# Substitutions in a minibinder against an AsnC/Lrp ligand-binding domain

Target, an Enterococcaceae AsnC/Lrp transcription regulator ligand-binding domain protein: MEVKQLELTLLRIIENNPHIHLDMLTKITNEPKEVIQQALDALIANKILFQQNFVINWAAISNEKRILARIDLKTIPKATFGFDELAEEISHFEQVQSVYLISGVYDLSVMVQTSSMDDISHLVSRFASLASVQETATNFIMKRYKHEQTLFIDEENDSRMKVSL

Starting minibinder, 77 residues: SAENVRLLEEALERFDEFIALNAGDPDQNLPTPIVEENDGEQISVQFIQKPGRGATPAEVEAARRELVELLERQRRQ

Here is the predicted structure of the unmutated complex.
């Protein structure tokens, strides 16, 4: 895919400021709004740039329990379905926030967010029932320090002990 | 620290809840809990589930005891 120099410049700015206003982009690049909008539209049409949702720190809100877990999946070698087919099926669960093909003992790493432990147990059962899944390993995420460009806590107040489930 | 105590208390609560939910499901093997402490700086708990064999109650109890011991040690600091 050929990408224009302005498009690369916009991508670098947006990566560090995903919700930056168009007016600020015109000031930084010294380009008209129309030119910038056309470049952004082209990046979106070509599946290079995607719209992202807000990041919500549910843990900071009383009585709004959310449970985050990483569910790693080990697949049956050379099963009928490849990694892409399994990843696509898993990606359609609404509680799934991300799916990665990883190196190591497990093949896919799935991040999920639910409002109950019952939902976590149900998701693990559903993933384990998929034909190409041999094994699951569940780790509960106890605390998020940073998610992409969003920092949730002040590093000075961080404890030296790390806990993961 | 107080935060580490809170995190370990929450970890134990989630441990017990996840085990209980799987123990009550006839279609599920009991998860095998793995509790690790790396150099006294990092504590991890992982639940492994695979066909053919679930964890025994004794294995779950032993892993739980490890987590409780870590929590009690942290409370003394």
């Amino acid at each position: 895919m050929e990408v224009k120099q302005l498009e690369l410049t916009l991508l670098r700015i947006i990566e560090n400021n995903p919700h930056i206003h168009l007016d600020m982009l015109t000031k930084i690049t010294n380009e008209p709004k129309e030119v910038i909008q056309q470049a952004l539209d082209a990046l979106i049409a070509n599946k290079i740039l995607f719209q992202q949702n807000f990041v919500i720190n549910w843990a900071a809100i009383s009585n709004e329990k959310r449970i985050l877990a990483r569910i790693d999946l080990k697949t049956i070698p050379k099963a009928t379905f490849g990694f892409d087919e399994l990843a696509e099926e898993i990606s359609h669960f609404e509680q799934v926030q991300s799916v990665y093909l990883i190196s190591g003992v497990y093949d896919l790493s799935v991040m999920v967010q639910t409002s109950s432990m019952d939902d976590i147990s149900h998701l693990v059962s559903r993933f384990a029932s998929l034909a190409s899944v041999q094994e699951t390993a569940t780790n509960f995420i106890m605390k998020r320090y940073k998610h992409e460009q969003t920092l949730f806590i002040d590093e000075e107040n961080d404890s030296r002990m790390k806990v993961s489930l | 620290s107080a935060e580490n105590v809170r995190l370990l208390e929450e970890a134990l609560e989630r441990f017990d809840e996840f085990i209980a939910l799987n123990a009550g499901d006839p279609d599920q093997n009991l998860p095998t809990p793995i509790v690790e402490e790396n150099d006294g700086e990092q504590i991890s708990v992982q639940f492994i589930q695979k066909p053919g064999r679930g964890a025994t109650p004794a294995e779950v109890e032993a892993a739980r005891r490890e987590l409780v011991e870590l929590l009690e040690r942290q409370r003394r600091q």

The site centers on a target helix, including M117 to A128, and a strand, Q134 to F140, followed by M142. The binder lays its first helix against this surface and pairs its second strand with the target's. All structures here are modeled, so read every effect on binding as a prediction, not a measurement.

## Step 1: E10Y and P51V

Problem: Relative to the starting design, would E10Y with P51V be expected to raise or lower binding?

Solution: Raise it, most likely, and this variant becomes the current lead. In the binder's first helix, E10 packs against target M142, while Y10 reaches F140 too. Just past the binder's strand, P51 only grazes target Q134, whereas V51 contacts A128 and Q134 and forms a backbone hydrogen bond with Q134. Valine supplies the backbone NH that proline lacks, plausibly extending the strand pairing. The pose also shifts, and neither substitution can be credited alone.

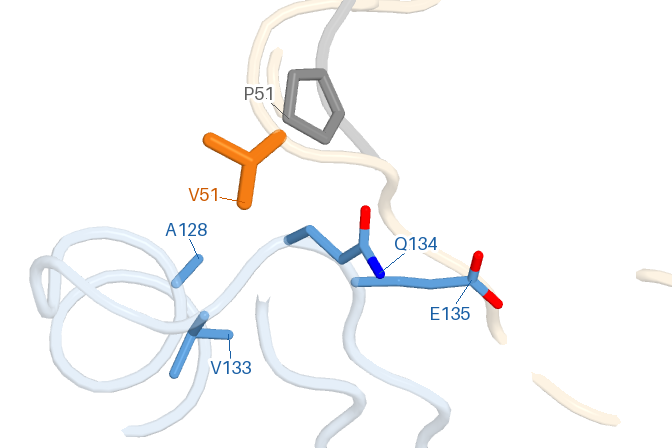
P51V beside target A128, V133, Q134 and E135, with the old side chain gray, the new one orange and target residues blue. Dashes in these pictures mark polar contacts in a single prediction; the description keeps to bonds found in a majority of the models.

## Step 2: R14F

Problem: Can R14F be regarded as beneficial for engagement of the target?

Solution: Yes, it is predicted to be beneficial, and it joins the current lead. Binder R14 lies against target M117 and F140, with its positive charge near K65. F14 keeps both contacts, adds I120, S121, V124 and T138, and hydrogen-bonds to S121 through its backbone. The ring probably suits this largely nonpolar patch while removing a repulsion. Target K65 also trades its salt bridge with binder E17 for one with E13.

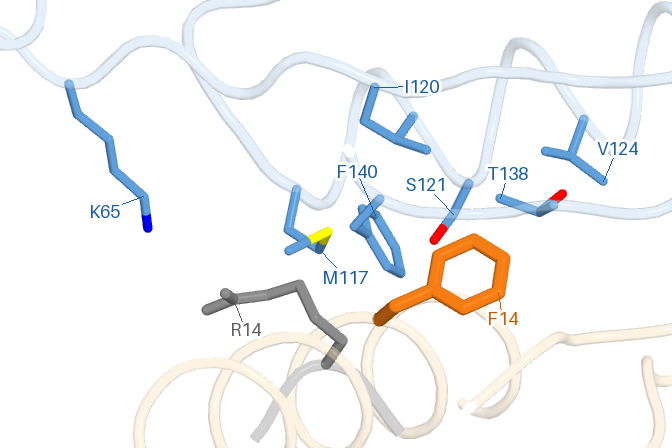
R14F among target K65, M117, I120, S121, V124, T138 and F140.

## Step 3: A11V and E13M

Problem: Does the A11V, E13M variant gain or lose affinity?

Solution: It loses predicted affinity and is set aside. In the binder's first helix, V11 reaches target F140 where alanine has no steady contact, but binder Y10 loses its hold on that ring. M13 stays against target M117 yet cannot form glutamate's salt bridge with K65. Either substitution could be responsible.

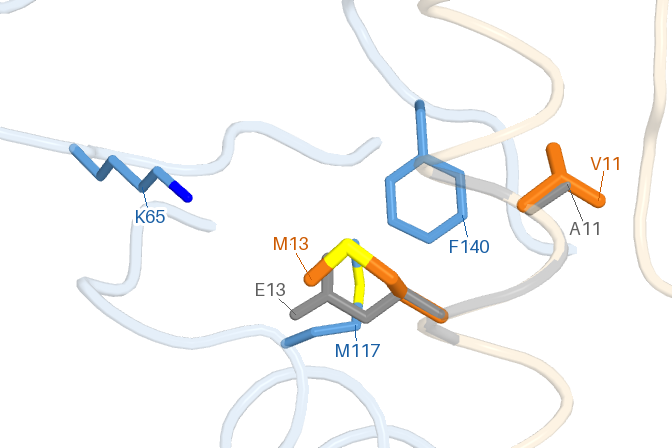
E13M and A11V with target K65, M117 and F140.

## Step 4: L21S and V45H

Problem: Is the interaction likely to be reinforced by L21S with V45H?

Solution: No, it is likely to be severely undermined, so the current lead stands. The binder's helical L21 rests on target H122, which the small serine only brushes. On the binder's strand, H45 gains a backbone hydrogen bond to target N139. Meanwhile, binder F14 loses its S121 hydrogen bond and T138 contact, and F18 leaves target S125. The helix may sit less snugly, though the two substitutions' effects cannot be separated.

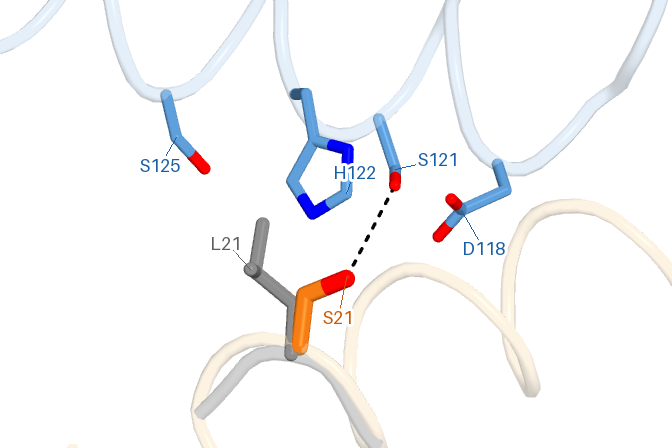
L21S near target D118, S121, H122 and S125.

## Step 5: F18W

Problem: Relative to the current lead, would F18W be expected to raise or lower binding?

Solution: Lower it, most likely, so F18 stays. This binder residue lies along the target helix, touching S121, V124 and S125. Tryptophan keeps the first two but loses S125, suggesting that the larger ring fits this surface less well.

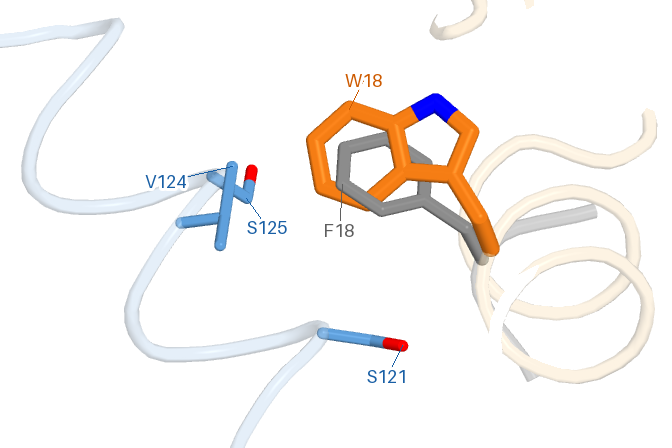
F18W against target S121, V124 and S125.

## Step 6: F47W

Problem: Can F47W be considered helpful for engaging the target?

Solution: No, it is predicted to be detrimental and is dropped. On the binder's strand, both residues make a backbone hydrogen bond with target T138, but only phenylalanine packs against F140. Binder F14 also loses T138. The bulkier indole may disturb how these aromatic residues fit together.

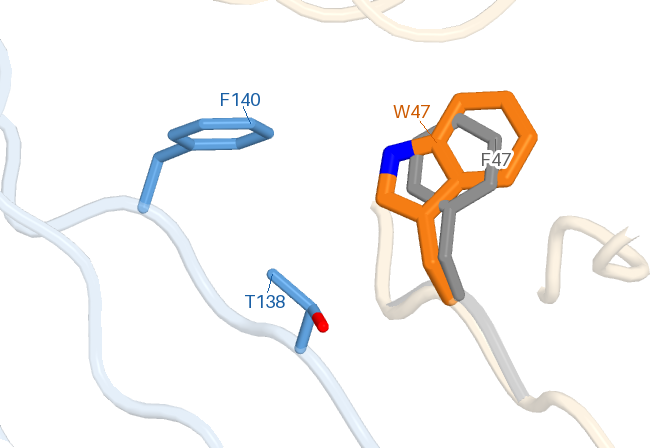
F47W beside target T138 and F140.

## Step 7: I48Y

Problem: Does the I48Y variant gain or lose affinity?

Solution: Neither; predicted affinity is about the same, and I48 remains. This binder strand residue touches target E135 and A137. Tyrosine gives up A137 but adds a hydrogen bond to E135, perhaps an even exchange. Binder F14 again loses target T138, so that loss need not be costly.

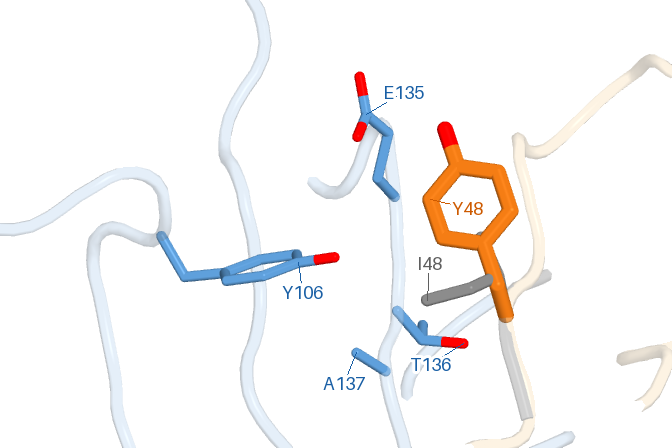
I48Y with target Y106, E135, T136 and A137.

## Step 8: L7V and E13R

Problem: Is the interaction likely to be strengthened by L7V with E13R?

Solution: No, it is likely left much as it is, and neither is kept. In the binder's first helix, V7 preserves leucine's contact with target M142. R13 still touches target M117 but forfeits the K65 salt bridge. Unless valine compensates, that bridge seems dispensable, which cautions against blaming it alone for step 3.

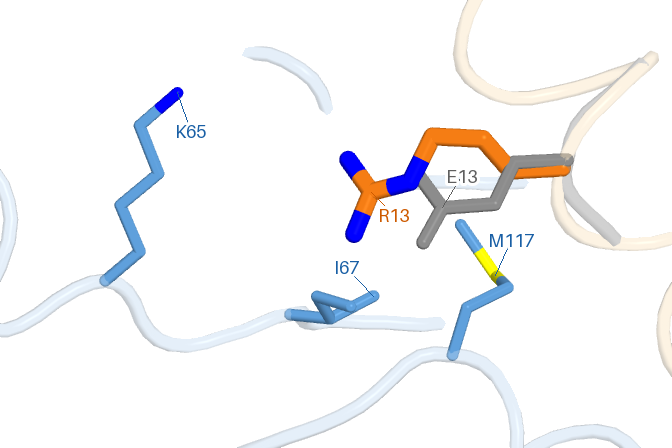
E13R near target K65, I67 and M117.

## Step 9: Q28S and F47W

Problem: Would Q28S with F47W be expected to raise or lower binding relative to the current lead?

Solution: Lower it sharply, most likely, and the pair is discarded. Binder loop position 28 has no lasting target contact as either glutamine or serine. W47 again loses target F140, and binder F14 loses both T138 and its S121 hydrogen bond. The predicted drop exceeds that for F47W alone, so Q28S may add an indirect cost.

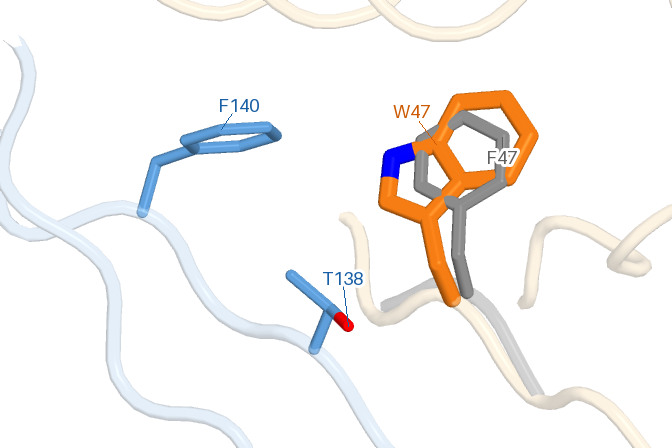
F47W next to target T138 and F140.

## Step 10: I48K

Problem: Can I48K be regarded as beneficial for engagement of the target?

Solution: No, it is modeled as detrimental and is not adopted. Lysine on the binder's strand could in principle pair with target E135, but no salt bridge appears. It merely skims Y106, E135, T136 and A137, and binder F14 loses T138. Unlike tyrosine, it seems to offer nothing in return for isoleucine's lost packing.

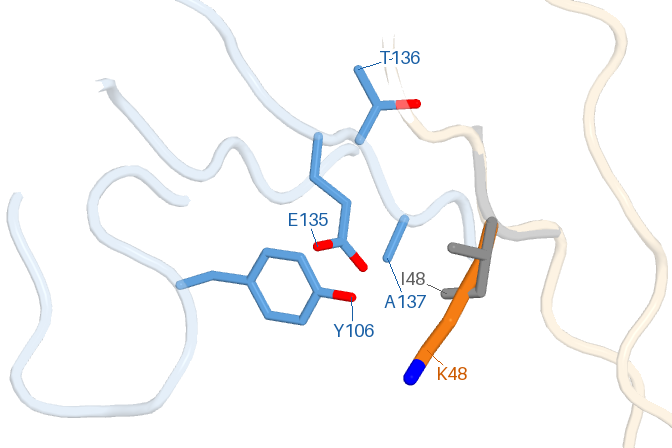
I48K alongside target Y106, E135, T136 and A137.

## Step 11: Q28N

Problem: Does the Q28N variant gain or lose affinity?

Solution: Neither; computed affinity is essentially unchanged, and Q28 stays. Asparagine offers the same amide on a shorter side chain, and neither version of this binder loop residue holds steadily to the target.

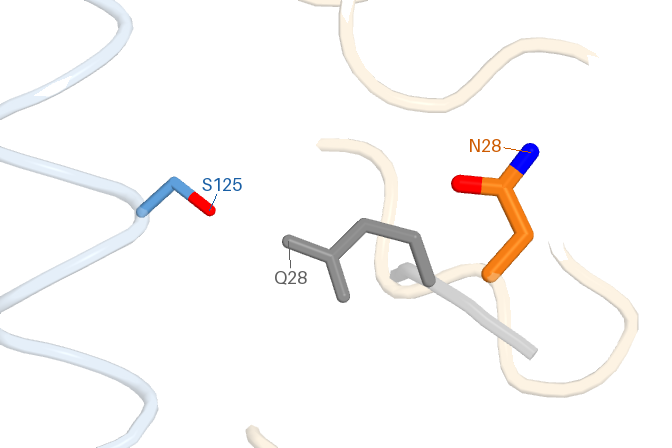
Q28N near target S125.

## Step 12: Q46E

Problem: Is the interaction likely to be reinforced by Q46E?

Solution: Yes, likely reinforced, and E46 enters the current lead. On the binder's strand, glutamate retains glutamine's hydrogen bond and packing with target N139 while losing A137. A carboxylate may accept that hydrogen bond more strongly, but the contacts alone do not explain the gain.

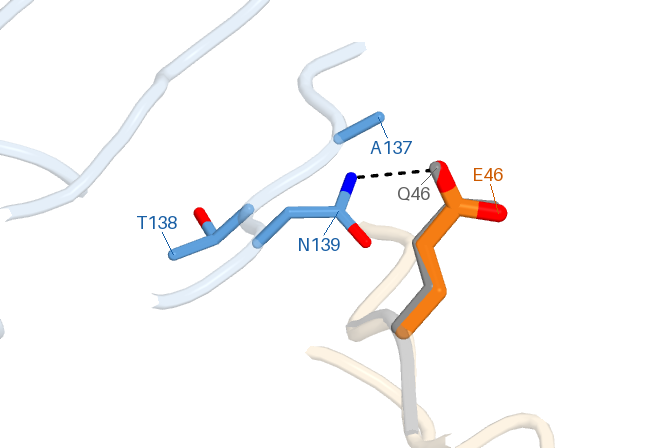
Q46E beside target A137, T138 and N139.

## Step 13: Q28R

Problem: Relative to the current lead, would Q28R be expected to raise or lower binding?

Solution: Lower it, most likely, so it is left out. Neither glutamine nor arginine in this binder loop makes a persistent target contact, leaving the decline unexplained.

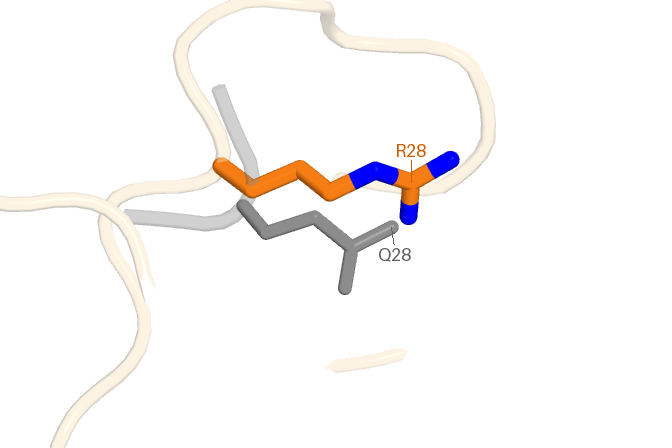
Q28R, with no target residue close enough to be drawn.

## Step 14: E46D

Problem: Can E46D be considered helpful for engaging the target?

Solution: No, it is predicted to be strongly detrimental, and E46 is retained. Aspartate keeps the charge and the hydrogen bond to target N139 but no longer packs against it. Glutamine and glutamate both do, so side-chain length probably matters at this binder position. Aspartate is also generally less comfortable in a strand.

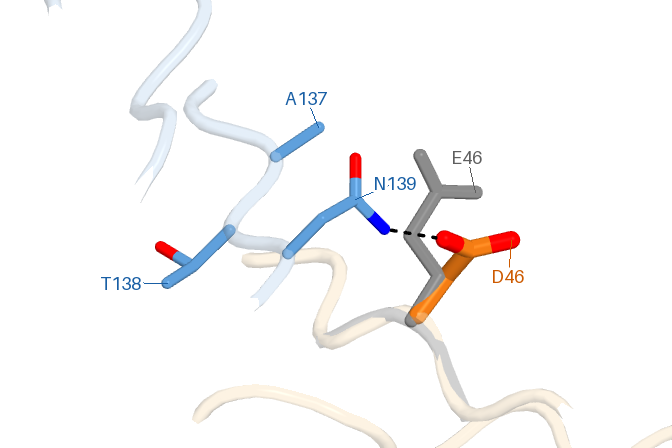
E46D with target A137, T138 and N139.

## Step 15: E17S

Problem: Does the E17S variant gain or lose affinity?

Solution: Neither; predicted affinity hardly moves, and the current lead stands. The binder's helical E17 packs against target M117 and D118, despite sharing the latter's negative charge. Serine replaces this with hydrogen bonds to D118 and S121, while binder F14 loses its own bond to S121. The gains and losses may cancel.

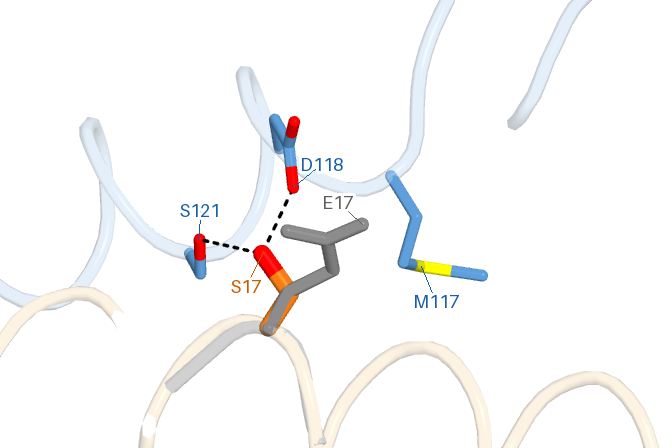
E17S facing target M117, D118 and S121.

## The final design and what the target wants

The best design carries E10Y, R14F, Q46E and P51V, and is predicted to bind far better than the start.

Final sequence: SAENVRLLEYALEFFDEFIALNAGDPDQNLPTPIVEENDGEQISVEFIQKVGRGATPAEVEAARRELVELLERQRRQ

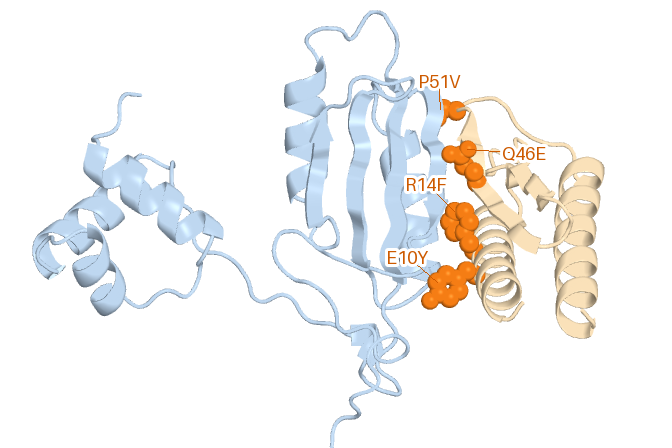
The whole final complex, with the target pale blue, the binder pale orange and side chains that differ from the start as orange spheres.

The predictions favor an aromatic face on the binder's first helix. F14 occupies the patch formed by target M117, I120, V124 and F140, flanked by Y10 over F140 and M142 and by F18 along the target helix. Binder L21 adds nonpolar contact with target H122.

On the binder's strand, they favor backbone pairing through F47 and Q49, continued by V51, although V51 and Y10 are only tested together. Position 46 does best with glutamate against target N139, position 47 with phenylalanine against F140, and position 48 with isoleucine or tyrosine against E135.

Binder position 17 tolerates serine, and position 28 asparagine. The models argue against arginine at 14 or 28, tryptophan at 18 or 47, aspartate at 46 and lysine at 48, as well as the pairs A11V with E13M and L21S with V45H. Close fit appears to count for more than added bulk or an extra hydrogen bond.